# A nanobody against a Lactococcus Spx/MgsR family protein

A loop phenylalanine is the landmark of this site, set among helices that mix hydrophobic and acidic side chains. The target is an Spx/MgsR family RNA polymerase-binding regulatory protein from Lactococcus.

Target sequence: MIRVFKNRSYNFAIERIKKLFDDYHVSYEILTPTRLKREYILHILKISDNGFEQIMVSKMKGKKLYDQVFGDEDIEKFTVNEMIDILLINPRLIKTPIIFNDTQLLVGYDPDGIRLFLPRIRQRHFKVQQEGRAK

Starting nanobody: QVQLVESGGGLVQAGGSLRLSCAASGILALIYALGWYRQAPGKERELVAGIARVSGSTYYADSVKGRFTISRDNAKNTVYLQMNSLKPEDTAVYYCAAARYSPEPLYYWGQGTQVTVSS

Backbone model:
Amino acid sequence: MIRVFKNRSYNFAIERIKKLFDDYHVSYEILTPTRLKREYILHILKISDNGFEQIMVSKMKGKKLYDQVFGDEDIEKFTVNEMIDILLINPRLIKTPIIFNDTQLLVGYDPDGIRLFLPRIRQRHFKVQQEGRAK
Amino acid sequence: QVQLVESGGGLVQAGGSLRLSCAASGILALIYALGWYRQAPGKERELVAGIARVSGSTYYADSVKGRFTISRDNAKNTVYLQMNSLKPEDTAVYYCAAARYSPEPLYYWGQGTQVTVSS
Repeated sequence: MIRVFKNRSYNFAIERIKKLFDDYHVSYEILTPTRLKREYILHILKISDNGFEQIMVSKMKGKKLYDQVFGDEDIEKFTVNEMIDILLINPRLIKTPIIFNDTQLLVGYDPDGIRLFLPRIRQRHFKVQQEGRAK
Repeated sequence: QVQLVESGGGLVQAGGSLRLSCAASGILALIYALGWYRQAPGKERELVAGIARVSGSTYYADSVKGRFTISRDNAKNTVYLQMNSLKPEDTAVYYCAAARYSPEPLYYWGQGTQVTVSS
């Protein structure tokens, strides 16, 4: 149910997220650009606070890519569906990492924010296992 | 709306070379690929070469690999097809094409340019 979007082969933040989820036995799926679907972007936008602005790389940091994709076009002229299509064909326009489930969204690496995806019940089980393993 | 204008076709002897140009204009943000198709008399239109608009990844039909090169000039929104070692079998009308990503695939076509390779 938890999905982690990445758009690069190696990403230090992604490896930290994977290690944290693996250590806490949290199930997750890695989404690469080829696995990205319209329905995922629609869902992310639905649960986002700021829509495309929240999930797209900034124009300052991504100027070269914005120039290549949009040229001189006014980005605000595109419909929601058109913008989703542009993101699907140019996934480097999407910030990484993006971590989401049915109701929660985290865009970018936030070590405190990622802990909201961890189960409280797993913390209790971990304590019991450690005591049993302290031999 | 996307508009495509081809140029560079003509008559050439076998073994010769030609360079086709395709100038693209209009709203290109939704175009994921540009490319060249060709159609010989009595045959179906076939994909010759393609290039991803942003990434630059290329595709070639087996019949032209090693002889044709597709390239682009991002500043001019122009795609080129360098055709070397031309054969009579390459004789066709060459069409520039742009592929739009949408719920229904859309293709924009140029007017075509004739390439004739004499023996």

Every structure here is predicted, and every outcome is computed from it rather than measured. Numbering is sequential along each chain, with no antibody scheme.

In the starting nanobody's CDR1, Ile27 and Ala29 rest on that phenylalanine, target Phe78, while Leu30 and Tyr32 meet the target helix carrying Glu82, Ile86 and Ile89. CDR3 reaches the same helix through Arg100 and Tyr101. From CDR2, Arg53 and Val54 engage target Gln68 and Val69.

## Trial 1: Gly26Lys, Ala29Leu

Gly26Lys with Ala29Leu scores far below the starting design. Binder Gly26 originally grazes target Glu73 and Ala29 lies against Phe78, but the variant cannot be placed reliably. Leucine may need more room than alanine leaves, though the lysine could also be responsible.

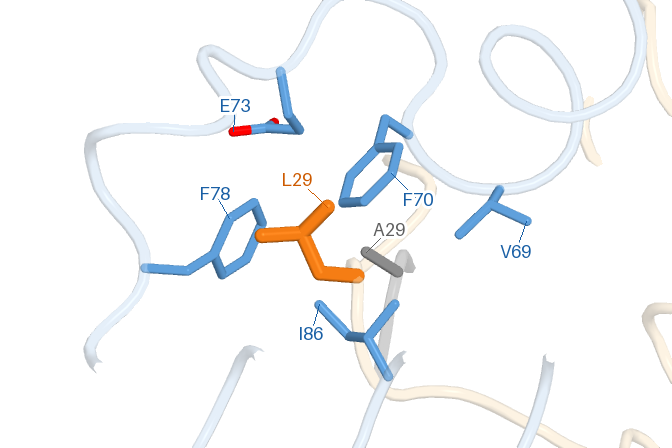
Ala29Leu overlaid on the earlier pose, with the old side chain gray, the new one orange, and target Val69, Phe70, Glu73, Phe78 and Ile86 blue. Each close-up shows one of several predicted models, with close polar atoms joined by dashes; the text counts only contacts that most of the models share.

## Trial 2: Ala29Val, Tyr101Phe

Pairing Ala29Val with Tyr101Phe also puts the score far below the start. No dependable pose emerges. Valine adds a branch beside target Phe78, while phenylalanine removes the hydroxyl from a ring lying on target Asp85, Leu88 and Ile89. This trial cannot separate the two.

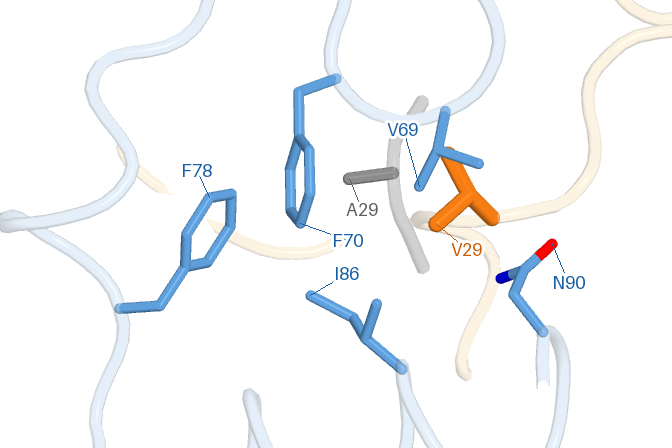
Ala29Val among target Val69, Phe70, Phe78, Ile86 and Asn90.

## Trial 3: Arg53Lys, Tyr101His

With Arg53Lys and Tyr101His, the nanobody scores far below the start, and its placement is uncertain. Binder Arg53 hydrogen-bonds to the backbone of target Gln68 and Val69; lysine keeps the charge but lacks arginine's broad array of donors. Histidine, smaller and more polar than tyrosine, may also suit target Leu88 and Ile89 less well.

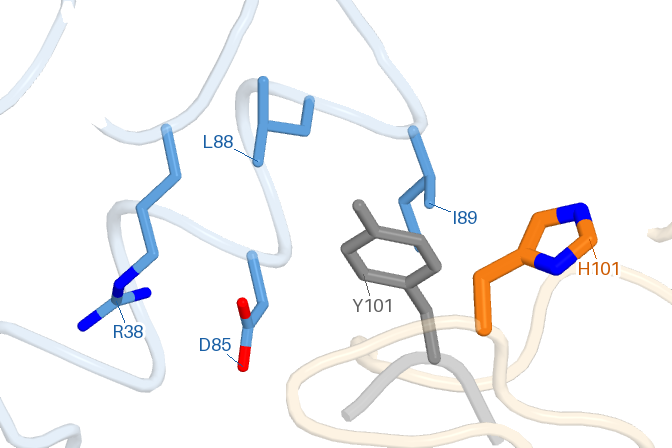
Tyr101His with target Arg38, Asp85, Leu88 and Ile89.

## Trial 4: Ser55Glu, Arg100Lys

Ser55Glu plus Arg100Lys scores above the start and becomes the best design so far. Binder position 55 has no persistent contact before or after, and Lys100 gives up the salt bridge that arginine makes with target Glu82. The contacts do not explain the gain.

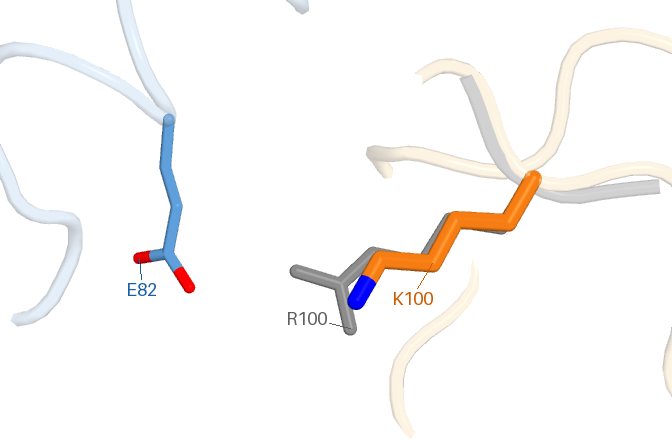
Arg100Lys and target Glu82.

## Trial 5: Ile27Leu, Ile31Leu, Tyr101Met, Ser102Asn

Together, Ile27Leu, Ile31Leu, Tyr101Met and Ser102Asn score far below the best design so far. Of the replaced residues, only Ile27, on target Glu73 and Phe78, and Tyr101, on target Asp85, Leu88 and Ile89, make lasting contacts. Trading a flat ring for flexible methionine could loosen the packing, but there is no trustworthy pose to check.

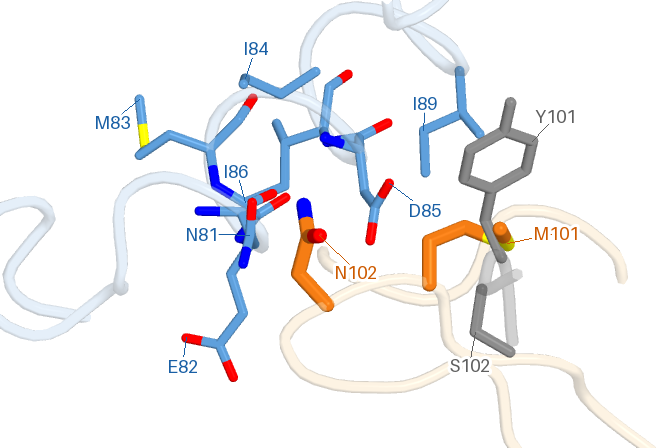
Tyr101Met and Ser102Asn superimposed on the earlier pose, near target Glu82, Asp85, Ile86 and Ile89.

## Trial 6: Leu28Ile, Tyr32Gly, Tyr107Asp

Introducing Leu28Ile, Tyr32Gly and Tyr107Asp lifts the score above the best design so far, and all three are kept. Binder Ile28 gains a backbone hydrogen bond to target Glu73, Gly32 only brushes the target Ile89 that tyrosine covered, and position 107 stays off the interface.

Binder Ala29 trades target Phe78 for Val69 and adds its own backbone hydrogen bond to Glu73, while binder Lys100 forms a salt bridge with target Asp85. The binder's Leu30 and Tyr101 lose their packing against target Ile86 and Asp85, respectively. Removing the bulky ring may let CDR1 resettle, although no single mutation can take the credit.

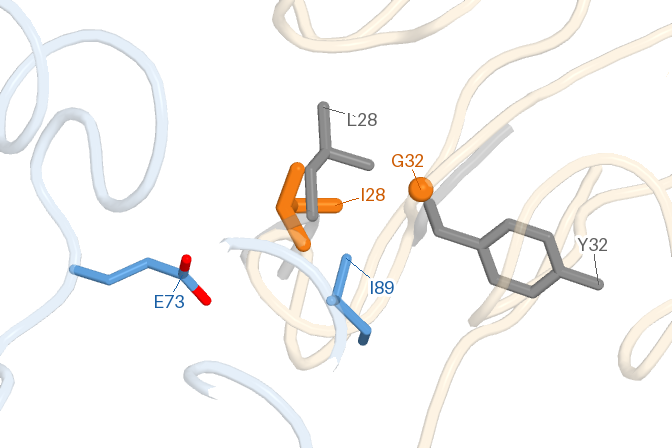
Tyr32Gly and Leu28Ile with target Glu73 and Ile89.

## Trial 7: Gly26Val, Ile27Leu, Tyr101Val

The variant carrying Gly26Val, Ile27Leu and Tyr101Val scores far below the trial 6 design. In that parent, Gly26 skims target Glu73, Ile27 leans on target Phe78 and Glu82, and Tyr101 hydrogen-bonds to target Asp85 while covering Leu88 and Ile89. Valine may be too short to replace the ring, though the variant's pose is unresolved.

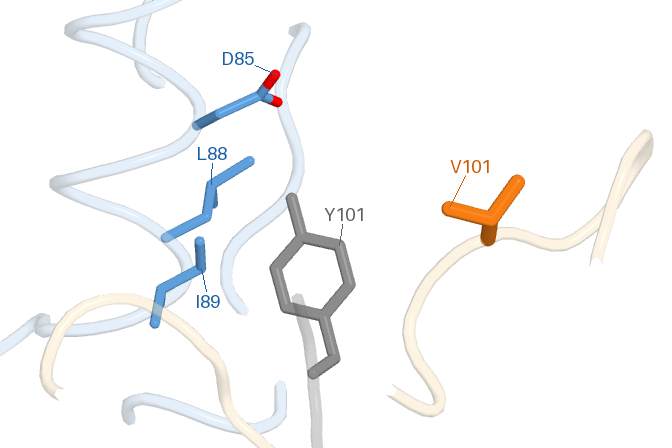
Tyr101Val placed on the earlier pose, beside target Asp85, Leu88 and Ile89.

## Trial 8: Ser57Asp, Tyr101Phe, Glu104Arg, Leu106Pro

Ser57Asp, Tyr101Phe, Glu104Arg and Leu106Pro score above the best design so far and are carried forward. Binder Phe101 loses the hydrogen bond to target Asp85 but still covers Leu88 and Ile89, so the hydroxyl appears dispensable. The other positions make no stable contact before or after, leaving the gain unexplained. Ala29Val now looks the likelier problem in trial 2, although the background differs.

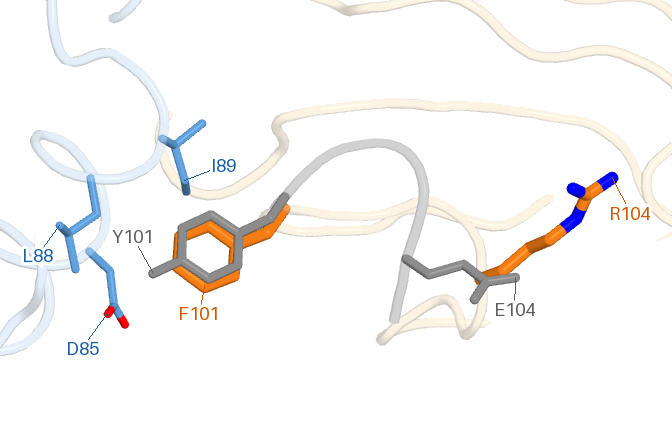
Tyr101Phe and Glu104Arg with target Asp85, Leu88 and Ile89.

## Trial 9: Leu30Met, Val54Ile, Glu55Asp

After Leu30Met, Val54Ile and Glu55Asp, the score falls far below that of the trial 8 design. Binder Glu55 by now forms a salt bridge with target Arg92, which the shorter aspartate scarcely reaches. Binder Met30 presses on target Glu82 and Asp85, where leucine makes only light contact, and binder Ile54 keeps valine's partners, Gln68 and Val69. The lost bridge is the most visible suspect.

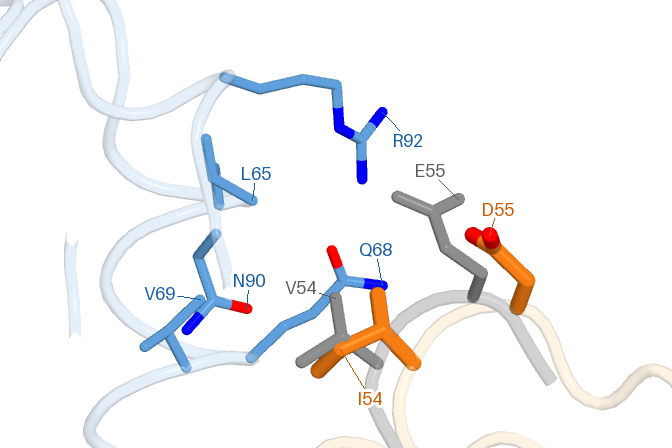
Val54Ile and Glu55Asp facing target Leu65, Gln68, Val69, Asn90 and Arg92.

## Trial 10: Leu30Ile, Val54Asp, Glu55Arg

Combining Leu30Ile, Val54Asp and Glu55Arg gives a score far below the best design so far, with no convincing pose. Aspartate would put a charge where binder Val54 meets target Gln68 and Val69, and arginine would face target Arg92 with a like charge. Either could be costly, as could reshaping the lightly engaged binder Leu30.

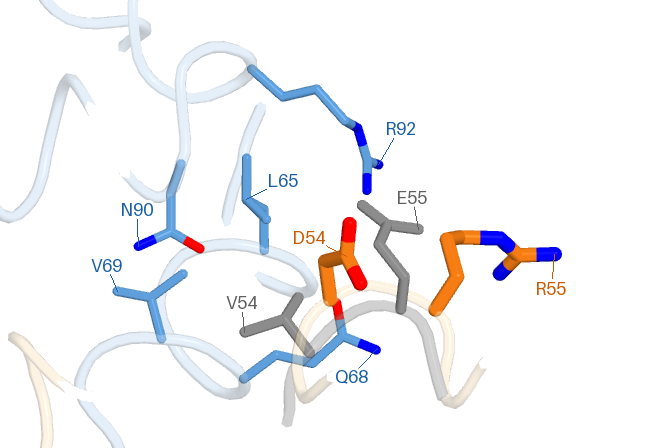
Val54Asp and Glu55Arg overlaid on the earlier pose, near target Gln68, Val69 and Arg92.

## Trial 11: Gly26Pro, Ile27Thr, Leu30Ile, Arg53Tyr

Gly26Pro, Ile27Thr, Leu30Ile and Arg53Tyr jointly score far below the best design so far. The complex is too uncertain to read. Tyrosine probably cannot reproduce binder Arg53's hydrogen bonds to the target backbone, but CDR1 changes too: proline restricts the loop, and threonine shrinks the side chain on target Phe78.

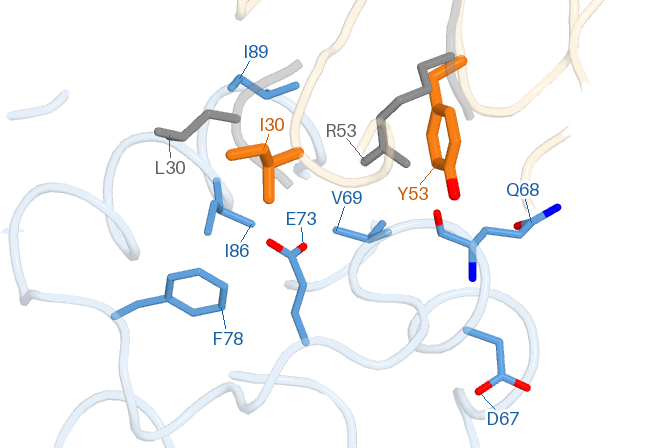
Arg53Tyr and Leu30Ile set on the earlier pose, with target Gln68, Val69, Phe78, Ile86 and Ile89.

## Trial 12: Ile28Thr, Arg53Phe

For Ile28Thr with Arg53Phe, the score is far below the best design so far, and the docking is unreliable. Binder Ile28's hydrogen bond to target Glu73 uses the backbone, which threonine could in principle preserve. Phenylalanine's side chain has no donor for the backbone of target Gln68 and Val69, making it the more plausible cause.

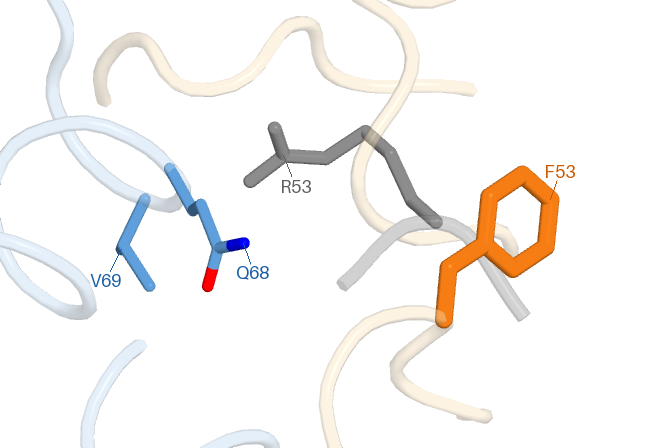
Arg53Phe beside target Gln68 and Val69.

## Trial 13: Ile27Thr, Pro103Ile

With Ile27Thr and Pro103Ile, the nanobody scores above the best design so far and replaces it. Binder Thr27 leaves target Phe78 and just grazes Glu73, while position 103 still has no regular partner. Elsewhere, the binder's Ala29, Leu30 and Phe101 gain packing against target Phe78, Ile86 and Asp85, respectively, and its Lys100 comes off target Ile89. A smaller residue 27 may make way for Ala29, or losing proline may relax CDR3.

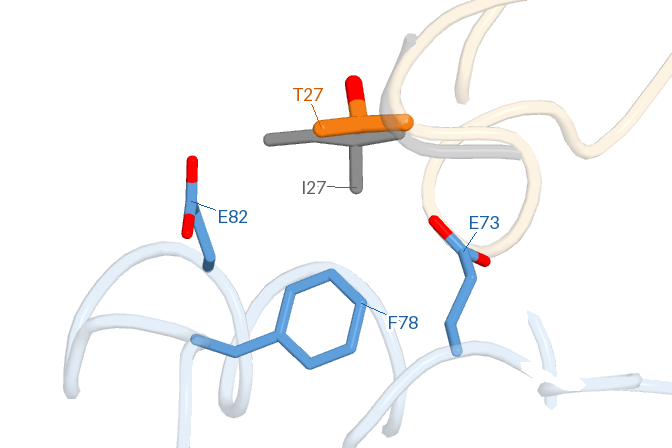
Ile27Thr with target Glu73, Phe78 and Glu82.

## Trial 14: Leu30Ile, Gly32Asn

Leu30Ile and Gly32Asn score far below the trial 13 design. Binder Ile30 keeps leucine's partners, target Glu82 and Ile86, and Asn32 sits against target Ile89 more fully than glycine does. These contacts offer no explanation for the drop; added contact need not mean a better design.

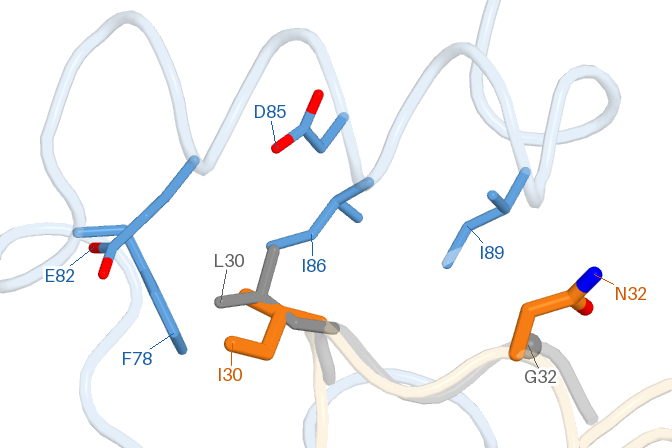
Leu30Ile and Gly32Asn against target Phe78, Glu82, Asp85, Ile86 and Ile89.

## Trial 15: Gly26Thr, Leu30Met, Gly32Arg, Lys100Gln

Gly26Thr, Leu30Met, Gly32Arg and Lys100Gln take the score far below the best design so far, leaving no credible pose. Neutral glutamine cannot keep binder Lys100's salt bridge to target Asp85. Arginine would also bring bulk and charge toward target Ile89, and methionine would alter the packing on target Glu82 and Ile86, so several causes are possible.

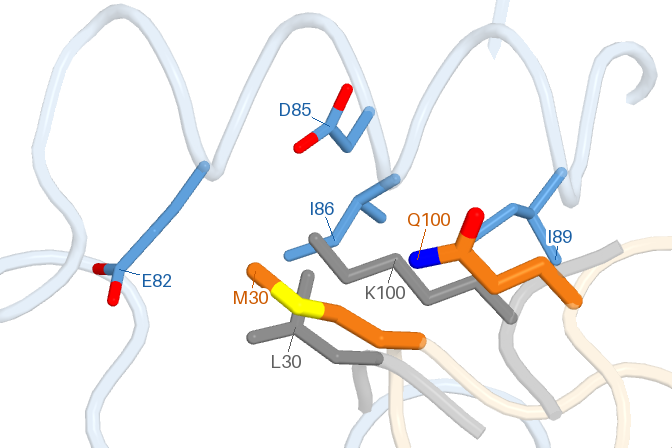
Leu30Met and Lys100Gln with target Glu82, Asp85, Ile86 and Ile89.

## Trial 16: Ala29Tyr, Glu55Leu

The pair Ala29Tyr and Glu55Leu scores far below the best design so far. Binder Ala29 nestles among target Val69, Phe70, Phe78 and Ile86, its backbone hydrogen-bonded to Glu73. Tyrosine lies against Glu73, Phe78 and Ile86 but loses Val69, Phe70 and that bond. Binder Ile28's hydrogen bond also goes, as does the packing of binder Leu30 and Phe101 on target Ile86 and Asp85, suggesting that the ring props the interface open. Meanwhile, binder Leu55 touches target Arg92 but cannot form glutamate's salt bridge.

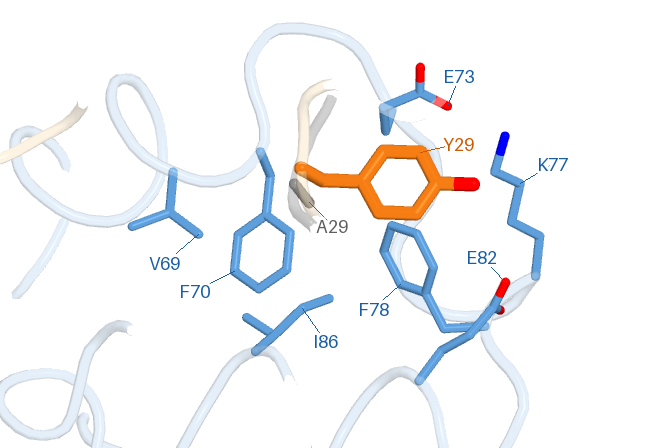
Ala29Tyr among target Val69, Phe70, Glu73, Phe78 and Ile86.

## Trial 17: Gly26Val, Leu30Ile, Glu55Arg

Adding Gly26Val, Leu30Ile and Glu55Arg yields a score far below the best design so far, without a well-defined pose. Reversing the charge opposite target Arg92 would turn a salt bridge into repulsion. Branching close to the binder's backbone, near target Glu73 at position 26 and target Glu82 and Ile86 at position 30, may contribute.

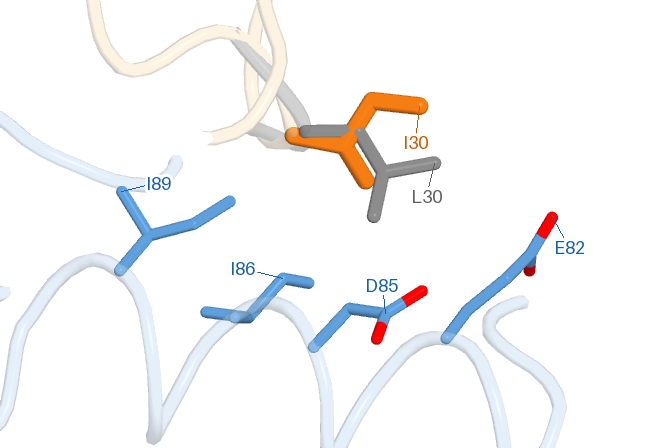
Leu30Ile superimposed on the earlier pose, with target Glu82, Asp85, Ile86 and Ile89.

## The resulting design

The best design overall comes from trial 13, accumulating the mutations of trials 4, 6, 8 and 13. It scores far above the start, and its interface is predicted with confidence.

Final sequence: QVQLVESGGGLVQAGGSLRLSCAASGTIALIGALGWYRQAPGKERELVAGIARVEGDTYYADSVKGRFTISRDNAKNTVYLQMNSLKPEDTAVYYCAAAKFSIRPPDYWGQGTQVTVSS

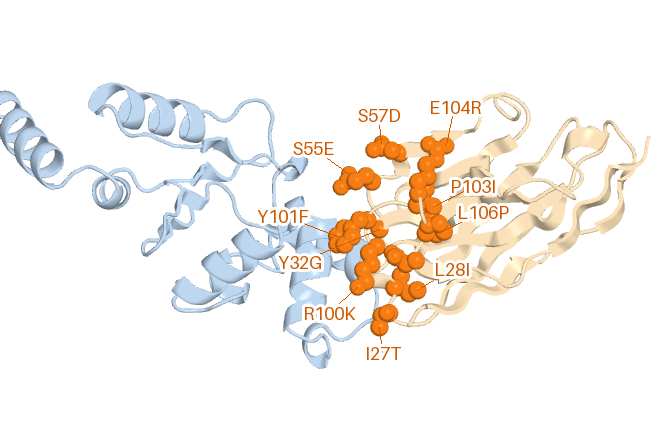
The final complex, with the target pale blue, the binder pale orange and side chains that differ from the start as orange spheres.

## What this target wants from a binder

Because no mutation is tested alone, these preferences are inferences. In CDR1, the predictions favor a small alanine at 29 among target Val69, Phe70, Phe78 and Ile86, with the backbone of binder residues 28 and 29 hydrogen-bonded to target Glu73. They favor leucine at 30 against target Glu82 and Ile86.

In CDR2, they favor arginine at 53 for the backbone of target Gln68 and Val69, a compact hydrophobic valine at 54, and glutamate at 55, long enough to reach target Arg92. In CDR3, they favor lysine at 100 opposite target Asp85 and a six-membered aromatic ring at 101 over target Leu88 and Ile89.

The predictions disfavor designs that enlarge binder position 29, replace Leu30, Arg53 or the glycines at 26 and 32, or put histidine or an aliphatic residue at 101. Shortening, removing or reversing the acid at 55 likewise accompanies much lower scores.